Q: The target is the protein component of ribonuclease P from Cellvibrionales, and the binder is a 65-residue minibinder. How does the starting design sit on it?

Target: MPGLNTFSKTSRLLNPASYAAVFDGCSEKASNKIGTLLSVETTLPEARIGIIVAKRQIKRASQRNRVKRLVREDFRLRSFEQSADYVFLARHSCTGLSKKQFSYELDSLWRKLVASKRSLNTSQ

Starting design: QNAKEFLEAILASFGFDPEDAPIIIAIFIRIKDPERIIEAIKDMTDLSDEEIAIFIKAFEEYLNQ

This is the structural model for those sequences.
Amino acid sequence: MPGLNTFSKTSRLLNPASYAAVFDGCSEKASNKIGTLLSVETTLPEARIGIIVAKRQIKRASQRNRVKRLVREDFRLRSFEQSADYVFLARHSCTGLSKKQFSYELDSLWRKLVASKRSLNTSQ
Amino acid sequence: QNAKEFLEAILASFGFDPEDAPIIIAIFIRIKDPERIIEAIKDMTDLSDEEIAIFIKAFEEYLNQ
């Protein structure tokens, strides 16, 4: 479809089976204070992301929705060298961060994930 | 089914959004291994060893339906 720079439904994990496949086949994960990012390589044309925010971690629904929005907005701006499915698992410390602080921590998390992929590939 | 409803109630008491229950259940059914399930739970949220044991028991009962 023309207009591939726009947001599309295919950038989200849409069903339980897709989430389950990430957890089952997870080849890389990275963690910091805002959460954990899991990945599994796919043969799909685009990268996709799913988000899980437990109420025990973030009690207010408005804050859970804010985290989901911030993660999705960040994801749409990223370029991926390899098709993969991702899941972000949010932690309590996502609350109380400004948009800038959250973006900084999220970028750090993505950089950790990329570094893990390089290390794992070298070890093969 | 009653075991599924019980498992969903356990997930809700652990603070998972009810809308996410199908996702959480699918994850655990897919990975099956109790040690990997415990690891996944710990990545998602903070649970005590007692809470984890309650979940594992409920999940095993669900799988045996």

A: Every structure and effect described here is computed rather than measured, resting on a model's assessment of the predicted interface. The binder's second helix lays Ile23, Ala26 and Ile27 against a target helix bearing Pro16, Tyr19, Ala20 and Phe23. Binder Gly15 and Phe16 meet the target loop from Ala54 to Arg56. Salt bridges link binder Arg30 and Arg36 to target Asp24, binder Glu39 and Asp43 to target Lys29, and binder Asp46 and Glu51 to target Arg91 and Arg56, respectively.

Q: What does P18L/P22T/E51D do?

A: It makes binding far less likely, by the model, and leaves no reliable pose. Both prolines, in helix 2, only graze the target, while Glu51 in helix 4 pairs with target Arg56. A shorter acid may not reach, or the prolines may shape the helix, but these effects cannot be separated.

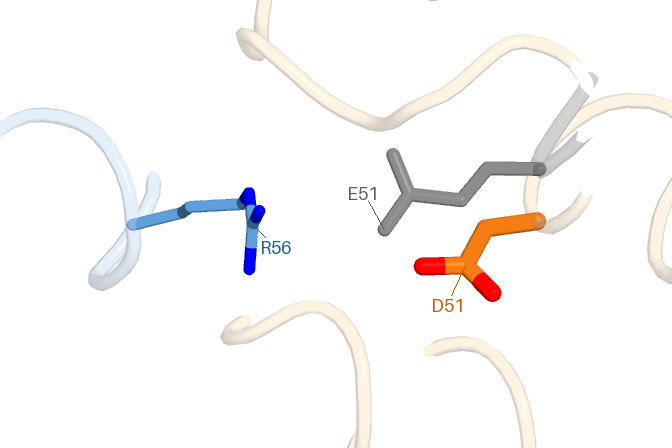
E51D beside target Arg56, with the old side chain gray, the new one orange and the target's residues blue. The close-ups each come from a single predicted structure, whose polar contacts are dashed; the text counts only contacts that most of the models share.

Q: And T45G?

A: The model rates this variant less likely to bind. Thr45 in helix 3 brushes target Ala54, Arg56, Gln57 and Arg91, whereas glycine brushes only Gln57. Binder Met44 also leaves target Leu89, so flexible glycine may loosen the end of this helix.

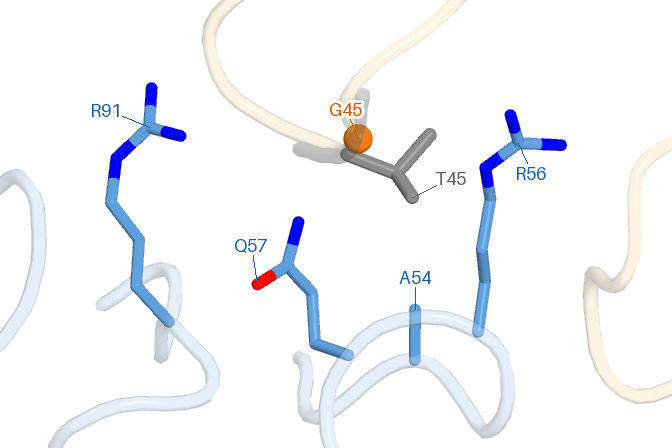
T45G with target Ala54, Arg56, Gln57 and Arg91.

Q: How does I23L/K42L/D46E fare?

A: Binding is predicted to be much less likely. Originally, Ile23 rests on target Pro16 and Tyr19, while the Lys42 backbone and Asp46 side chain hold target Arg91. The variant cannot be placed with confidence, and no single substitution can be blamed.

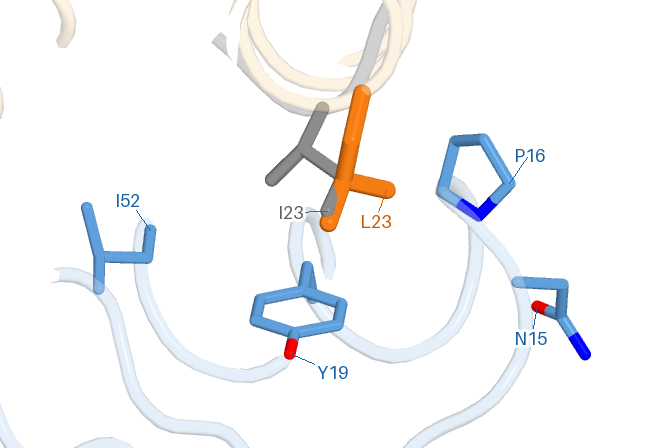
I23L with target Asn15, Pro16, Tyr19 and Ile52.

Q: What about Q1M/T45G/D46G?

A: Its modelled chance of binding drops sharply. Binder position 1 makes no lasting contact either way. Gly46 trades the salt bridge to target Arg91 for a backbone hydrogen bond to target Arg56, and binder Lys42 releases Arg91 too. Lost charge and adjacent flexible glycines may both contribute.

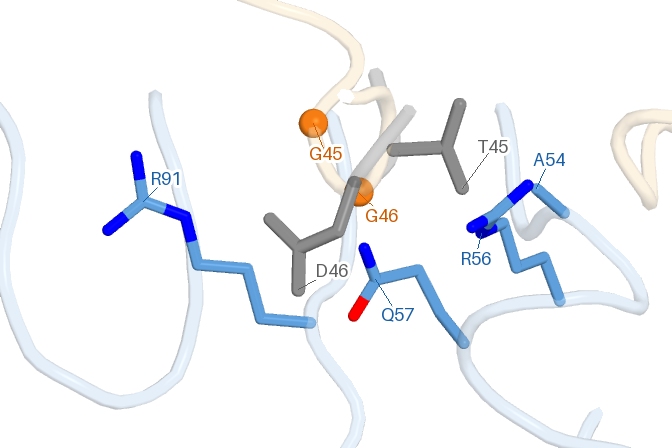
T45G/D46G with target Ala54, Arg56, Gln57 and Arg91.

Q: What happens with E19F/D20Q?

A: With this pair in helix 2, the design is less likely to bind, by the model. Position 19 still has no stable partner, and position 20 shifts its light touch from target Val53 to Ile52 and Ala54. Binder Asp17 and Pro22 gain packing, but binder Phe16, Lys42 and Met44 lose contacts with target Ala54, Arg91 and Leu89.

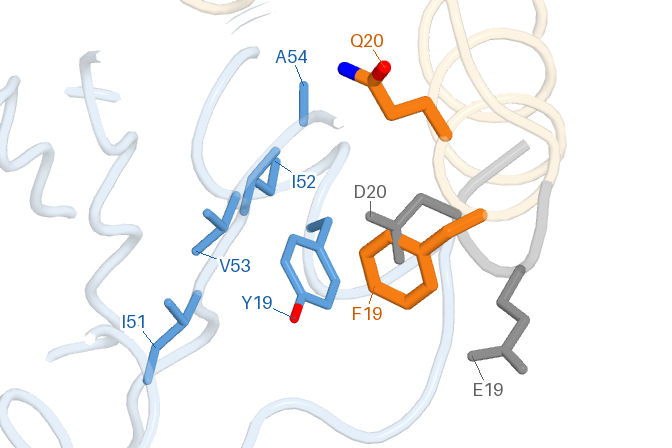
E19F/D20Q with target Tyr19, Ile51, Ile52, Val53 and Ala54.

Q: And E19F alone?

A: It also lowers the predicted likelihood of binding. The ring finds nothing steady to rest on, and binder Phe16, Lys42 and Met44 lose the same contacts. Those losses therefore do not require D20Q, and may reflect a shift in how the binder sits.

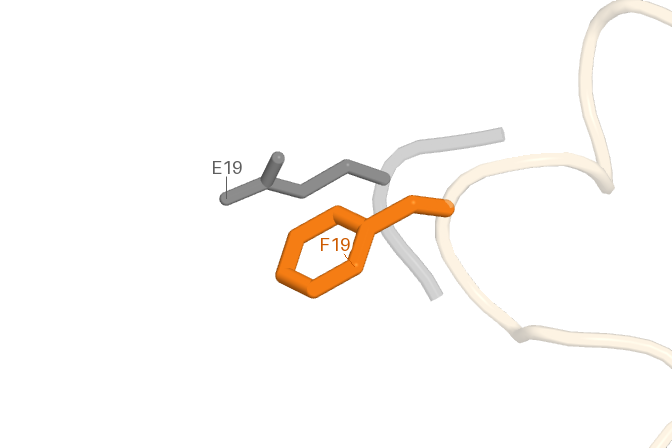
E19F, with no target residue near enough to draw.

Q: What does K42Y do?

A: The model finds binding less likely. Tyrosine keeps the backbone hydrogen bond from helix 3 to target Arg91, so the contacts do not explain the decline.

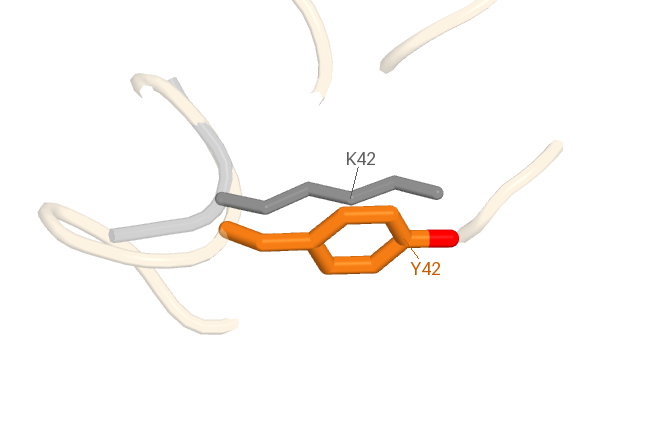
K42Y, with no target residue within drawing range.

Q: How about G15W/D20Y/T45L?

A: This variant is more likely to bind, by the model, and replaces the start as the working design. Where Asp20 only grazes target Val53, Tyr20 hydrogen-bonds to the backbone of target Ile51 and Val53 and lies against Ile51 and Ile52. Leu45 packs against target Arg56, and Trp15 keeps glycine's backbone bonds to target Lys55 and Arg56. Binder Glu19 also gains a salt bridge to target Lys68. Tyrosine plausibly suits a strand offering both greasy side chains and polar backbone, though credit belongs to the set.

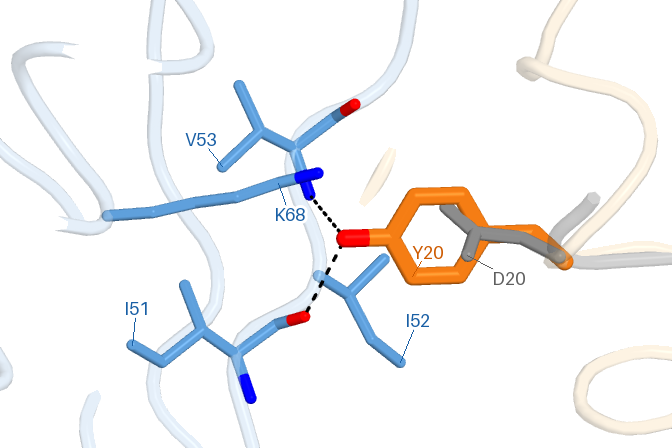
D20Y with target Ile51, Ile52, Val53 and Lys68.

Q: From there, what does F16R/I31R/L47F do?

A: The predicted chance of binding falls steeply, with no dependable pose. In the working design these loop residues all pack: Phe16 on target Ile52 and Ala54, Ile31 on target Phe23 and Asp24, and Leu47 on target Arg56. Charged arginines may suit the nonpolar contacts poorly, and the new ring may not fit.

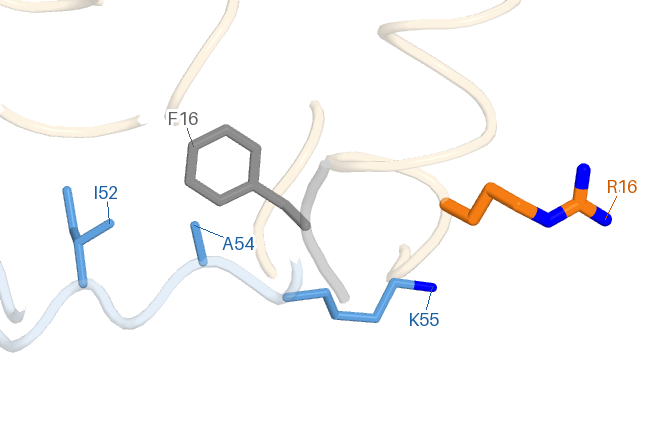
F16R, laid onto the earlier design's pose, with target Ile52, Ala54 and Lys55.

Q: And Y20W/K42M?

A: Binding becomes far less likely in the model. Trp20 lies against target Ile52 and Ala54 but lacks tyrosine's hydrogen bonds to the target backbone. Met42 loses the bond to target Arg91, and binder Trp15 loses its bonds to the target loop. Added packing elsewhere apparently cannot make up for them.

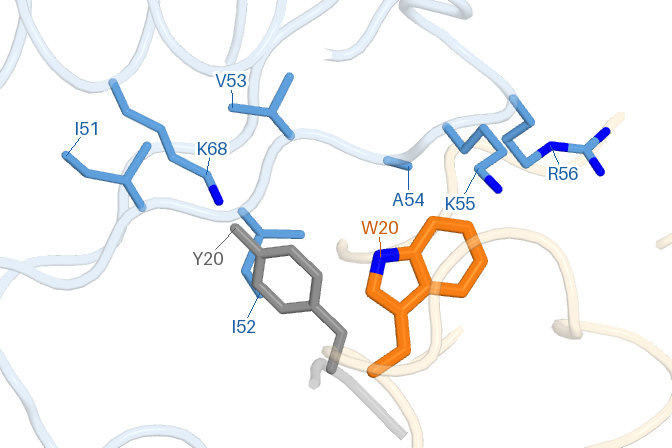
Y20W with target Ile51 through Arg56 and Lys68.

Q: What comes of A26R/L47F?

A: The model judges it much less likely to bind and settles on no clear placement. Small Ala26 in helix 2 sits against target Pro16, where arginine may be too bulky. Replacing Leu47, which rests on target Arg56, could also be responsible.

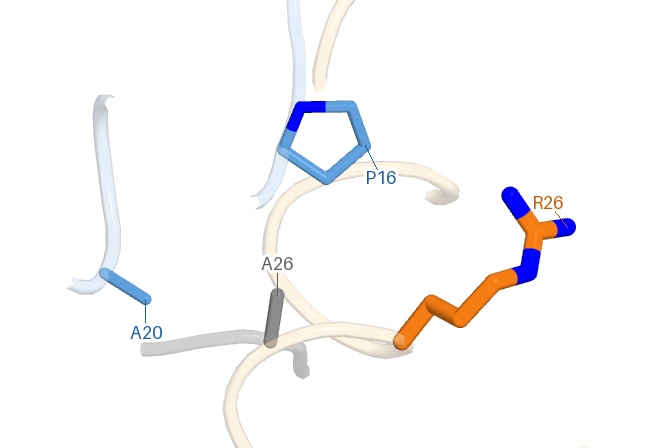
A26R with target Pro16 and Ala20.

Q: What about Y20Q?

A: Binding is predicted to be about as likely as before, and the working design keeps tyrosine. Glutamine gives up the ring's packing but preserves the hydrogen bonds to the backbone of target Ile51 and Val53. This suggests that reaching the backbone matters more here than being aromatic.

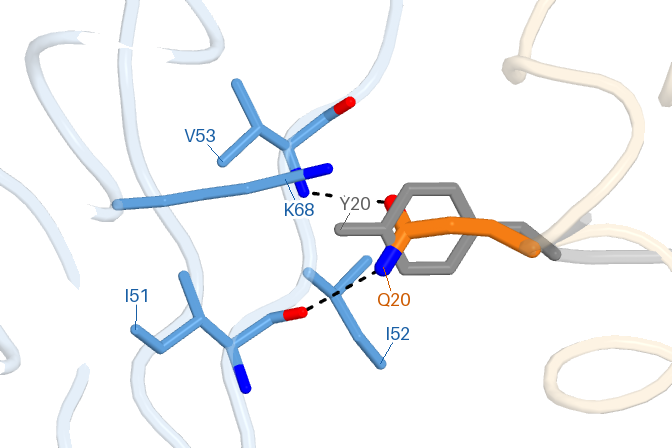
Y20Q with target Ile51, Ile52, Val53 and Lys68.

Q: How does I27T fare?

A: It is less likely to bind, by the model. Ile27 in helix 2 covers target Tyr19, Ala20 and Phe23, while the smaller, more polar threonine retains only Phe23. Binder Trp15 also loses its backbone bonds to target Lys55 and Arg56, so the cost may extend beyond the local packing.

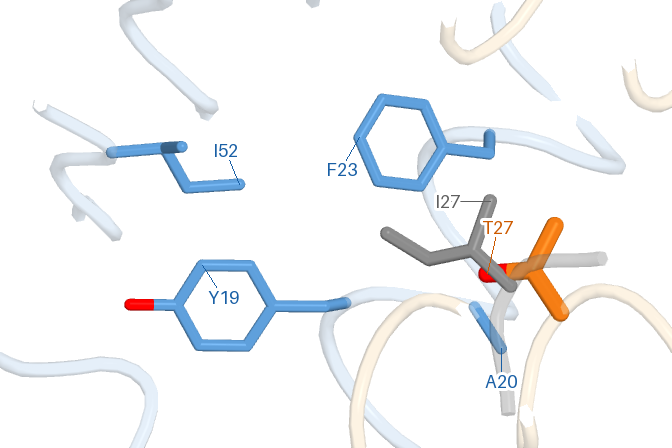
I27T with target Tyr19, Ala20, Phe23 and Ile52.

Q: What happens with E19Q/R30L?

A: Binding is far less likely, by the model, and the variant's placement becomes uncertain. In helix 2 of the working design, Glu19 pairs with target Lys68, while Arg30 lies along target Ala20 and Ala21 and pairs with target Asp24. Neutral replacements can form neither salt bridge, which may explain the drop, though each one's share is unknown.

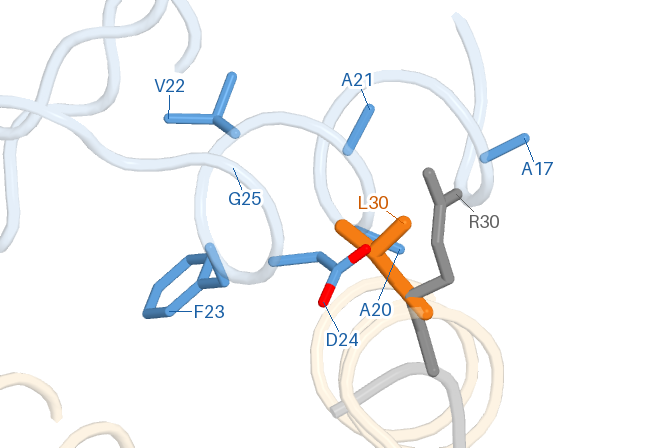
R30L, laid onto the earlier design's pose, with target Ala17 and Ala20 through Gly25.

Q: And I27T/D43E?

A: Together they raise the predicted likelihood of binding, and both enter the working design. Thr27 keeps isoleucine's contacts with target Ala20 and Phe23 but not Tyr19. Glu43 in helix 3 keeps aspartate's salt bridge to target Lys29 but drops its packing on target Leu89. Binder Phe14 and Asp17 gain hydrogen bonds to the target loop, while Trp15 loses its own. Since I27T alone is unfavorable, D43E makes the difference in this setting, perhaps because its longer reach lets the binder settle differently.

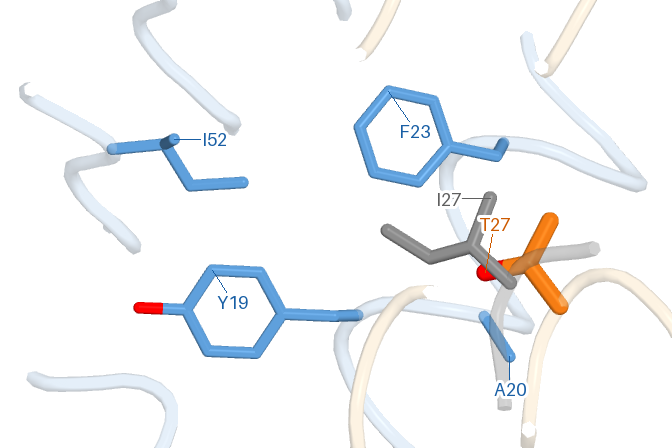
I27T with target Tyr19, Ala20, Phe23 and Ile52.

Q: What does W15G do?

A: The model rates this return to glycine more likely to bind, and it joins the working design. Trp15 by now only skims target Arg56, whereas Gly15 restores the backbone hydrogen bonds to target Lys55 and Arg56. Binder Asp17 and Glu19 also gain salt bridges to target Lys55 and Lys68, respectively. Tryptophan can make the same backbone bonds in an earlier design, but here glycine may let the two loops meet more easily.

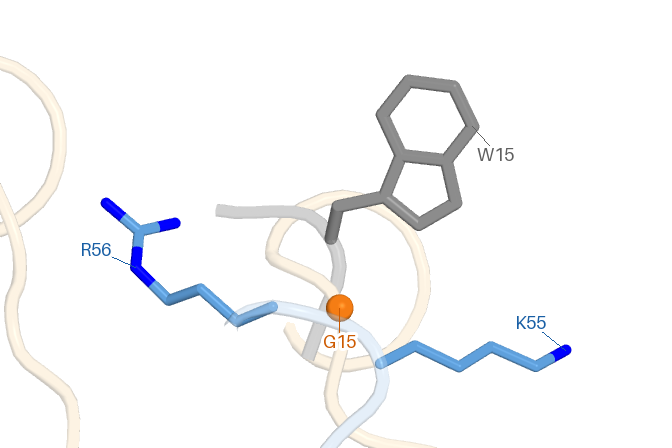
W15G with target Lys55 and Arg56.

Q: Which design comes out best overall?

A: The start with D20Y/I27T/D43E/T45L does. It is far more likely to bind than the starting design, by the model, and its interface is predicted with confidence.

Final design: QNAKEFLEAILASFGFDPEYAPIIIATFIRIKDPERIIEAIKEMLDLSDEEIAIFIKAFEEYLNQ

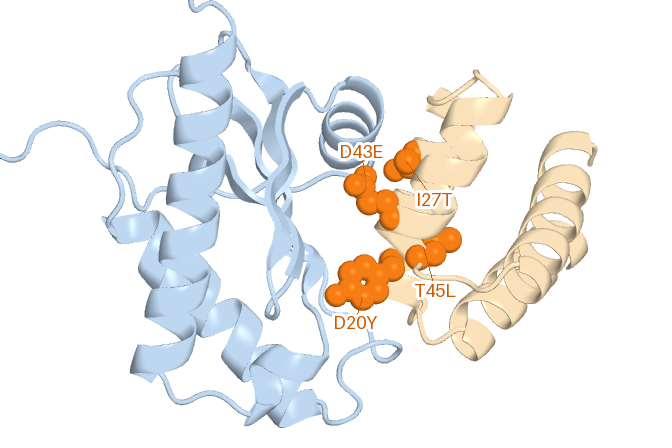
The final complex, with the target pale blue, the binder pale orange and the side chains that differ from the start as orange spheres.

Q: What does this target want from a binder?

A: The predictions favor a compact, mostly nonpolar face against the target helix from Pro16 to Phe23, supplied by binder Pro22, Ile23, Ala26 and Met44. Binder position 27 favors isoleucine over threonine as a lone change, with threonine succeeding only alongside Glu43. Along target Ile51 to Arg56, the model favors glycine at binder position 15 for backbone pairing, Phe16 for packing, and a side chain at 20 that can hydrogen-bond to the target backbone, such as tyrosine or glutamine.

Around these patches it favors complementary charge: binder Arg30 and Arg36 facing target Asp24, binder Glu39 and Glu43 facing target Lys29, and binder Asp17, Glu19 and Glu51 facing target Lys55, Lys68 and Arg56, respectively.

Single substitutions argue against glycine at binder position 45, phenylalanine at 19 and tyrosine at 42. Arginine at packing positions 16, 26 or 31, tryptophan at 20, phenylalanine at 47 and neutralized salt bridges also look worth avoiding, though that evidence comes only from combined substitutions.